# Editing a minibinder against a putative acetyltransferase

The target is a putative acetyltransferase from Phycicoccus, possibly a single domain of it: MSAVTVREVTSADIDALVEFDATLFADDAWPATTWWAELAERPRREYLVLEQDGALLAYGGVDHGGESADIMTVAVVREAQGRGHGAAMLDALEEAAGRRGATGALLEVRADNAPALALYERAGWRQLHVRRRYYQPGDVDALILGKTLLTGPAERGTTEAFGNNAGGGEGE

The starting minibinder is: MVKVKGVNEKAVEILSKYDVEKITIDELVEIFEKEGYKALHPESDEDAEDPDLRFKLAKFEDEDGKKFLVLIRKGEAEVVELK

Modelled complex:
Amino acid sequence: MSAVTVREVTSADIDALVEFDATLFADDAWPATTWWAELAERPRREYLVLEQDGALLAYGGVDHGGESADIMTVAVVREAQGRGHGAAMLDALEEAAGRRGATGALLEVRADNAPALALYERAGWRQLHVRRRYYQPGDVDALILGKTLLTGPAERGTTEAFGNNAGGGEGE
Amino acid sequence: MVKVKGVNEKAVEILSKYDVEKITIDELVEIFEKEGYKALHPESDEDAEDPDLRFKLAKFEDEDGKKFLVLIRKGEAEVVELK
């Protein structure tokens, strides 16, 4: 049994990410051109994967926009859900933001995404704002969550893993 | 089938003059720089053994500060407007 590792997304991952995203997010999934555009925004946009034995377990991204970082997406591959990988992915993104000097982080999440909300709450994220009727169709609110990033490694160990974009990727 | 697509008509016209499979990333940059664009963060893997993993990618900025992406892979070029 090999350890779960974190690595950067490369261009070789994009076709697989498009496929995973389509199965997880349907109408909110990022097409290939969005992934390529995000890759073109490195090093400001940083995308990571959680991997074990060559299999992708989770992926996510952060925009290193200054004092505050934005979590762009957090996703867990369907077969890997329910095993803490969402918390691990989120932890890696928070750590990456902190290493770049961010003192806070923000994300957007659908108000009807209960598993993601539970994940973020356990990880210490709190609601700051609501954007009413932000997601279409269905007029679903977007919740804007924030977290103060502490000196040192982001805490890990939240137990919920869920493969929904926290807000950024759903803005397709 | 058109091998070059996008809504940026000038960029599409420029690229349409070339066999996009045969130009290198350095040539792509040179082509657009001669047309007055500024290249940002060009990247490629043109030698990947699997042809489906080969790509050329660059962001360009015009004199008005408008940005677009040129992505060449799988025998096609796509011009994508950026915000």
């Amino acid at each position: 049994m090999s350890a779960v590792t974190v690595r950067e997304v490369t261009s070789a991952d994009i076709d697989a990410l498009v496929e995973f995203d389509a199965t997880l997010f349907a109408d909110d999934a990022w097409p290939a051109t969005t992934w390529w555009a995000e890759l073109a925004e490195r090093p400001r946009r940083e995308y990571l994967v959680l991997e074990q034995d060559g299999a992708l377990l989770a992926y996510g991204g952060v925009d290193h926009g200054g004092e505050s970082a934005d979590i762009m997406t957090v996703a867990v591959v369907r077969e890997a859900q329910g095993r803490g990988h969402g918390a691990a992915m989120l932890d890696a993104l928070e750590e990456a933001a902190g290493r770049r000097g961010a003192t806070g982080a923000l994300l957007e999440v659908r108000a009807d995404n209960a598993p993601a909300l539970a994940l973020y709450e356990r990880a210490g994220w709190r609601q700051l704002h609501v954007r009413r009727r932000y997601y279409q169709p269905g007029d679903v609110d977007a919740l804007i969550l924030g977290k103060t990033l502490l000196t040192g490694p982001a805490e890990r160990g939240t137990t919920e893993a869920f493969g929904n974009n926290a807000g950024g990727g759903e803005g397709e | 089938m058109v091998k070059v697509k996008g809504v940026n008509e000038k960029a599409v016209e420029i690229l349409s003059k070339y066999d996009v499979e045969k130009i290198t990333i350095d040539e792509l940059v040179e082509i657009f720089e001669k047309e007055g664009y500024k290249a940002l963060h060009p990247e490629s893997d043109e030698d990947a053994e699997d042809p489906d993993l080969r790509f050329k990618l660059a962001k360009f900025e015009d004199e008005d500060g408008k940005k677009f992406l040129v992505l060449i892979r799988k025998g096609e070029a796509e011009v994508v407007e950026l915000k």

Structures and outcomes here are computed, not measured: each effect comes from comparing predicted interfaces.

## Glu43Gln + Phe55Leu + Leu69Met + Leu71Val

What do four fairly conservative edits across the binder's first three strands achieve? The calculation disfavors them relative to the starting design, which remains the reference, the best design so far. Neither binder is placed confidently on the target, so contacts cannot explain the difference.

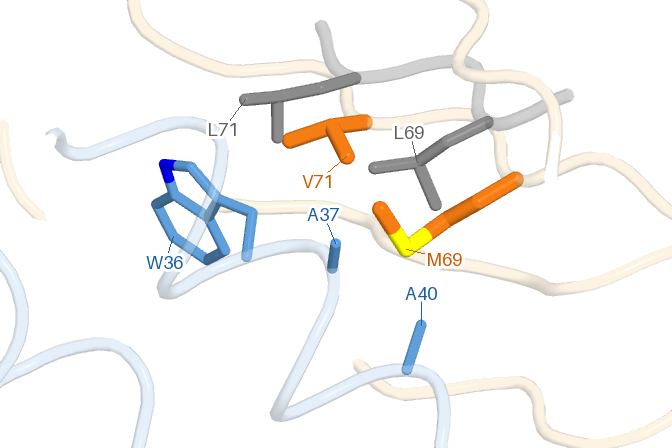
Leu69Met and Leu71Val with target Trp36, Ala37 and Ala40, showing old side chains in gray, new ones in orange and target residues in blue. Only one of the repeated predictions is pictured each time, with dashes for its possible hydrogen bonds; a bond that most other predictions lack is treated as absent in the text.

## Glu43Leu + Leu57Ile + Leu71Lys + Leu82Lys

What if two binder leucines become lysines, a third becomes isoleucine, and a glutamate turns hydrophobic? This variant is inferior by the score and is dropped. It shifts the charge in the positive direction, but its docking is too uncertain to blame any one edit.

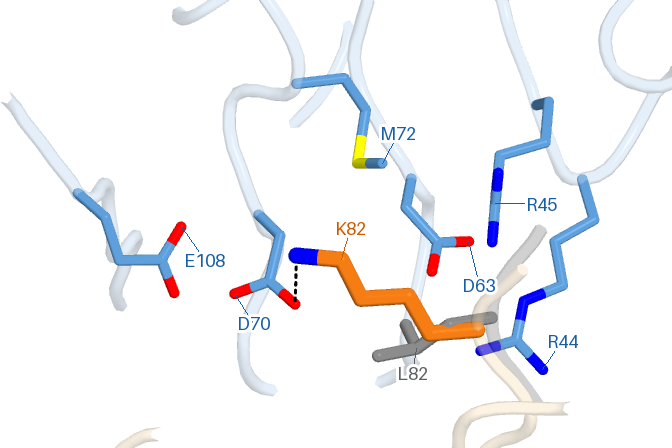
Leu82Lys with target Arg44, Arg45, Asp63, Asp70, Met72 and Glu108, the old binder laid onto the new pose.

## Glu78Thr + Val80Ile

How does strand 4 respond to losing a charge and gaining a methyl group? The pair is predicted to strengthen binding and is carried forward. The binder now docks confidently, with Ile80 resting against target Thr33 and Thr78 grazing that same helical residue. Better hydrophobic coverage of Thr33 is a plausible reason, though removing the acid may also matter.

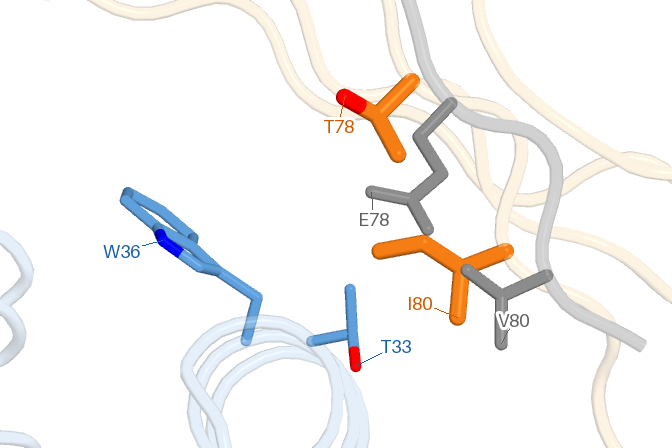
Val80Ile and Glu78Thr with target Thr33 and Trp36.

## Phe55Lys + Ile80Val

Can lysine replace a ring on strand 2 while position 80 returns to valine? The combination is predicted to be severely damaging. In the reference, binder Phe55 lies against target Ser11 and Trp36, and Ile80 against Thr33; the variant has no reliable placement. A flexible, charged chain probably covers the tryptophan less well than a flat ring.

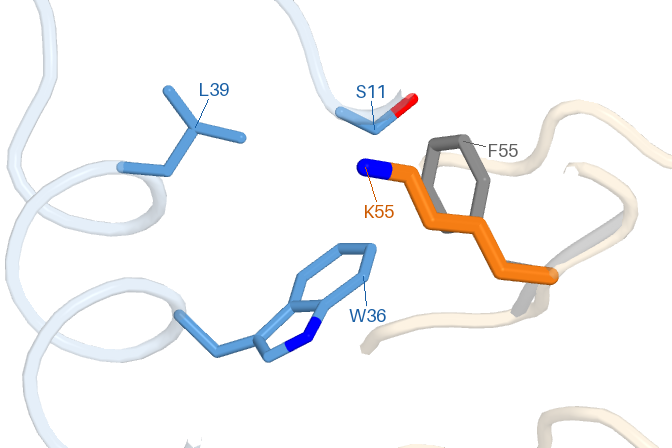
Phe55Lys with target Ser11, Trp36 and Leu39, the variant laid onto the earlier design's pose.

## Glu21Ser + Ile80Val

And if that valine comes with a serine in a binder loop instead? The calculation disfavors this too, though less heavily. Position 21 makes no lasting target contact in either form, and Val80 still meets target Thr33. Isoleucine's extra carbon may give a snugger fit, and the milder loss suggests that Lys55 contributed to the previous one.

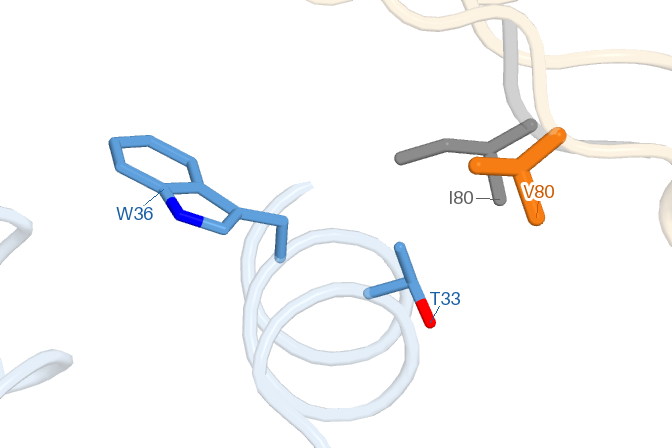
Ile80Val with target Thr33 and Trp36.

## His41Phe + Phe55Tyr + Leu69Val + Arg73Tyr

What comes of three aromatic replacements and a shortened leucine on the binder's sheet? The variant is superior by the score and becomes the reference.

Binder Phe41 brushes target Arg42, whereas histidine had no steady partner. Tyr55 keeps the contacts with target Ser11 and Trp36, and Val69 keeps target Ala40 but gives up Ala37. Tyr73 stays against target Trp36 and trades arginine's salt bridge to Asp15 for a hydrogen bond. Rings may suit this partly nonpolar surface, but no single edit can take the credit.

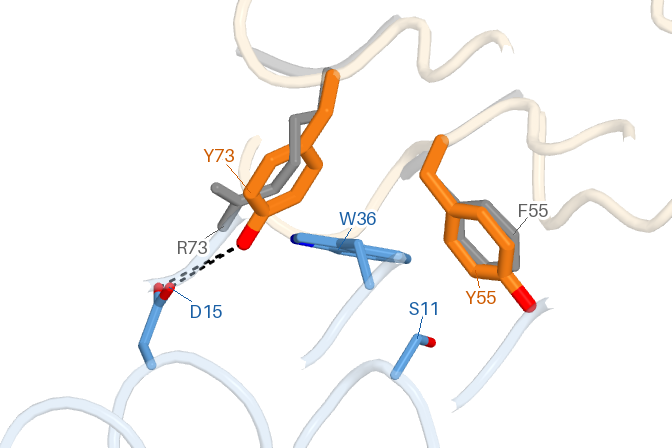
Phe55Tyr and Arg73Tyr with target Ser11, Asp15 and Trp36.

## Pro42Ile + Lys59Arg

Does it matter if strand 1 loses a proline and strand 2 swaps one positive residue for another? The pair is predicted to be highly advantageous, and both edits join the reference.

Binder Lys59 forms a salt bridge with target Glu41; Arg59 instead lies against target Ala40 and hydrogen-bonds to its backbone. Position 42 has no persistent target contact before or after, yet its neighbor Phe41 now also reaches Ala40. Isoleucine suits a strand better than proline, so it may help position that ring, although the two edits' contributions cannot be separated.

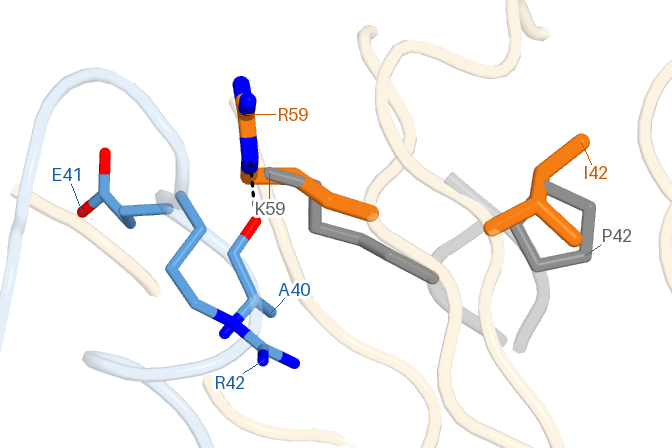
Lys59Arg and Pro42Ile with target Ala40, Glu41 and Arg42.

## Leu71Ala + Lys74Thr

What happens with smaller side chains on strand 3 and the following loop? They are predicted to weaken binding greatly. In the reference, binder Leu71 presses on target Trp36 and Lys74 pairs with target Asp15, while the variant cannot be docked with confidence. Alanine presumably lacks the reach for the first job, and threonine the charge for the second.

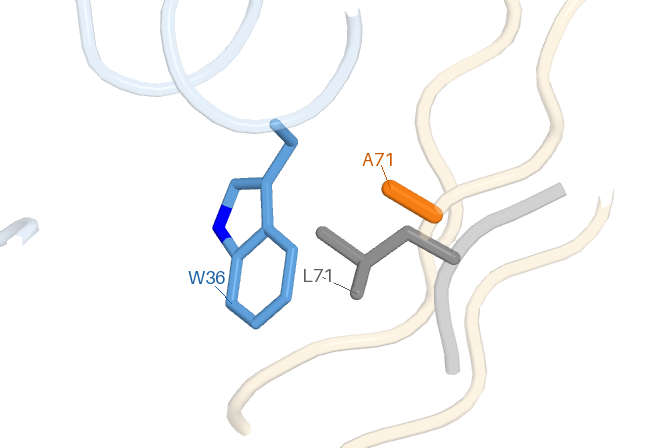
Leu71Ala with target Trp36.

## Leu71Val + Ile80Ser

How does the binder fare with valine at 71 and serine at 80? It is inferior by the score. Val71 still touches target Trp36, and Val69 gains target Ala37, but Ser80 only skims the target's Thr33. As with valine earlier, position 80 seems to miss isoleucine's nonpolar bulk, though the shorter chain at 71 may share the cost.

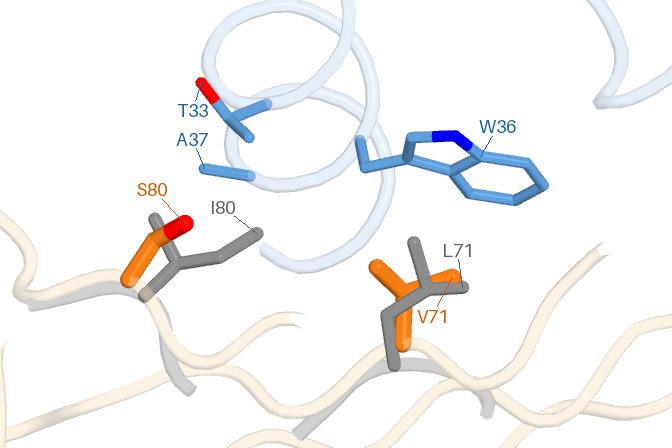
Ile80Ser and Leu71Val with target Thr33, Trp36 and Ala37.

## Glu43Lys + Leu57Val + Val69Ile + Leu71Ser

What follows from reversing a charge on strand 1 and reshaping three aliphatic positions? The calculation strongly disfavors the variant, which docks differently.

Binder position 43 loses its salt bridge to target Arg42, which lysine would be expected to repel. Where Leu57 covers target Trp36, Leu39 and Ala40, Val57 just grazes Ala40, and Ile69 loses steady contact altogether. Ser71 leaves target Trp36 for Ala40, hydrogen-bonding to its backbone. That bond apparently cannot repay the lost packing and charge pairing.

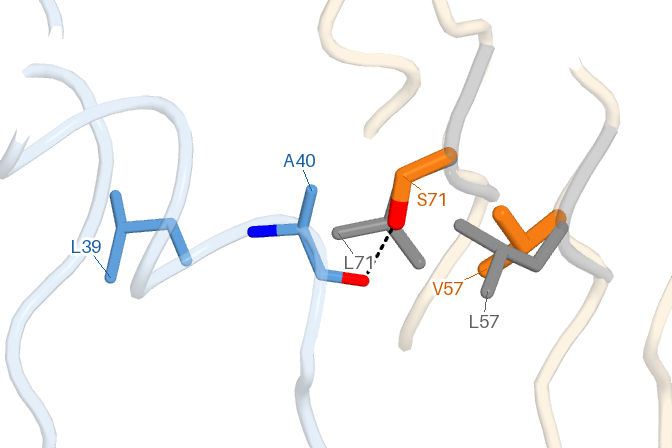
Leu57Val and Leu71Ser with target Leu39 and Ala40, the old binder laid onto the new pose.

## Phe41Glu + Lys83Glu

What do glutamates on strand 1 and at the binder's C-terminus bring? They are predicted to weaken binding sharply. Binder Phe41 sits against target Ala40 and Arg42, but Glu41 hardly reaches either, and Arg59 loses its packing on Ala40. Position 83 has no steady target contact either way, so losing the ring is the likelier cause. A nearby arginine does not guarantee an acid a salt bridge.

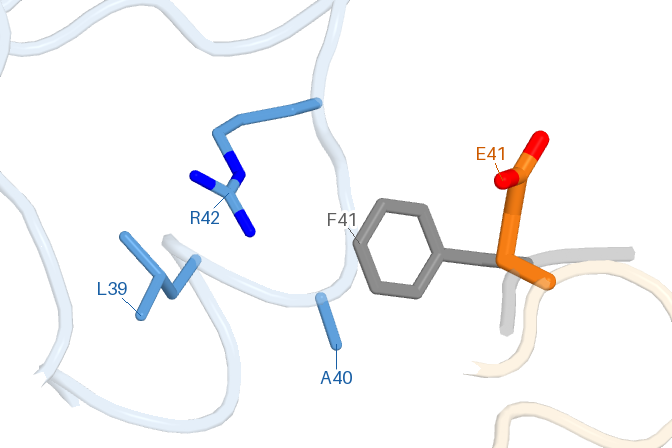
Phe41Glu with target Leu39, Ala40 and Arg42.

## Phe41Leu + Tyr55Phe

What if binder position 41 stays hydrophobic while 55 sheds its hydroxyl? The variant is far inferior by the score. Both positions keep their target partners; elsewhere, binder Leu57 loses target Leu39 and Leu82 gains target Glu41. These small shifts do not readily explain so large a drop.

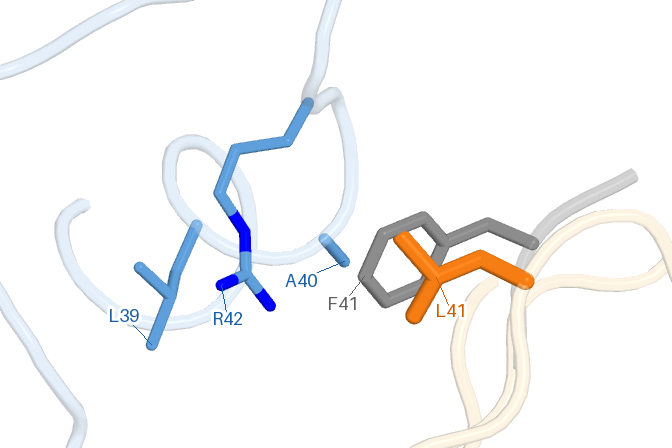
Phe41Leu with target Leu39, Ala40 and Arg42.

## Phe41Tyr + Tyr55Ile

How does tyrosine at 41 combine with isoleucine at 55? The calculation heavily disfavors the pair, and the binder's placement becomes uncertain. Isoleucine may be a poor substitute for a ring against target Ser11 and Trp36, or the added hydroxyl may fit badly beside target Ala40 and Arg42.

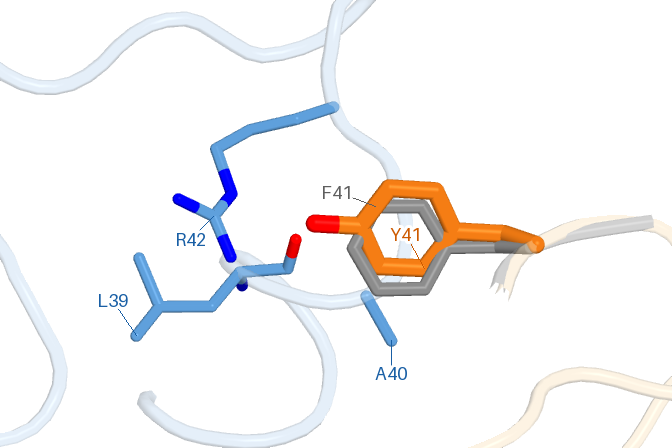
Phe41Tyr with target Leu39, Ala40 and Arg42, the variant laid onto the earlier design's pose.

## Phe41Tyr + Tyr55Glu

Does the answer change with glutamate at 55? Compared with the reference, this is also predicted to be very damaging, again without dependable docking. Burying a charge against target Trp36 would probably be costly, but both variants share Tyr41, so position 55 cannot be singled out.

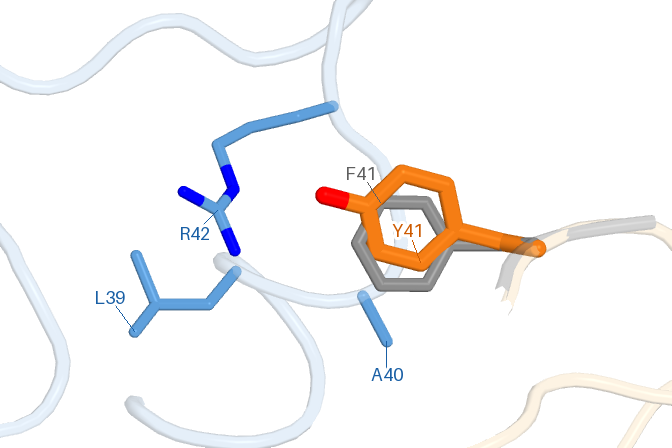
Phe41Tyr with target Leu39, Ala40 and Arg42, this variant overlaid on the earlier design's pose.

## Phe41Gly + Tyr55Phe + Lys74Asn + Thr78Glu

What about glycine at 41 and a neutral residue at 74, with 55 and 78 restored to their starting identities? The calculation strongly disfavors this set, and no trustworthy pose emerges. Glycine has no side chain to offer target Ala40 and Arg42, and asparagine cannot form the salt bridge to target Asp15. Either loss could matter, as could the reversions near target Trp36 and Thr33.

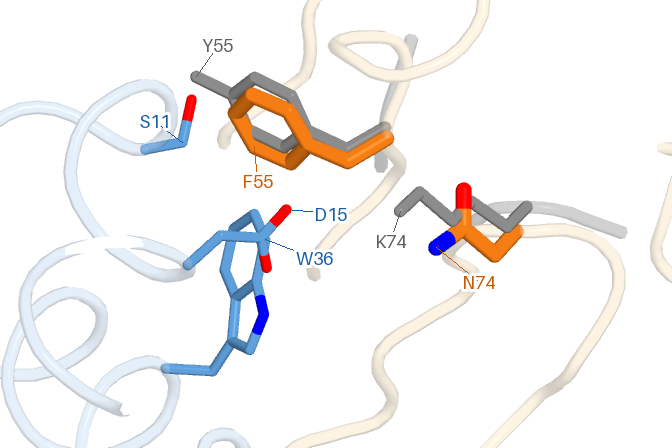
Tyr55Phe and Lys74Asn with target Ser11, Asp15 and Trp36.

## What the predictions favor

The best design carries His41Phe + Pro42Ile + Phe55Tyr + Lys59Arg + Leu69Val + Arg73Tyr + Glu78Thr + Val80Ile. It is far superior to the start by the score, and its predicted interface is confident.

Its sequence is: MVKVKGVNEKAVEILSKYDVEKITIDELVEIFEKEGYKALFIESDEDAEDPDLRYKLARFEDEDGKKFVVLIYKGEATVIELK

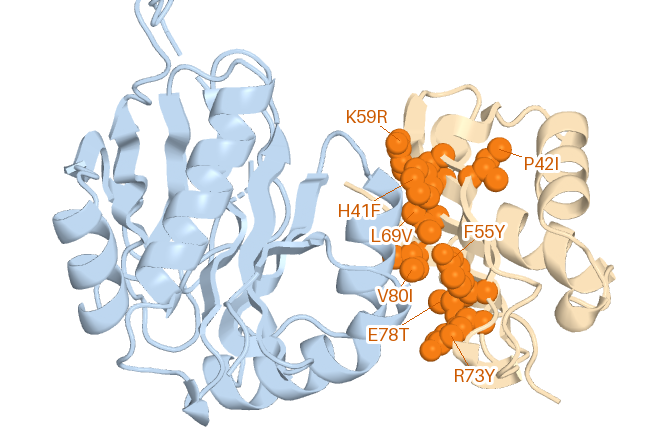
The final complex, with the target pale blue, the binder pale orange and side chains that differ from the start as orange spheres.

The predictions favor a largely hydrophobic sheet laid across the target's helices. Binder Tyr55, Leu57, Leu71 and Tyr73 gather around target Trp36. Binder Phe41, Leu57, Arg59 and Val69 cover target Ala40, with the arginine also bonding to its backbone, and Ile80 supplies bulk against target Thr33. Two salt bridges complete the site: binder Glu43 with target Arg42, and binder Lys74 with target Asp15.

They argue against shrinking 57, 71 or 80, putting charges at 41 or 55, or removing either salt bridge. Even conservative changes to Phe41 and Tyr55 together are disfavored. Because every variant combines edits, these preferences at individual positions remain inferences.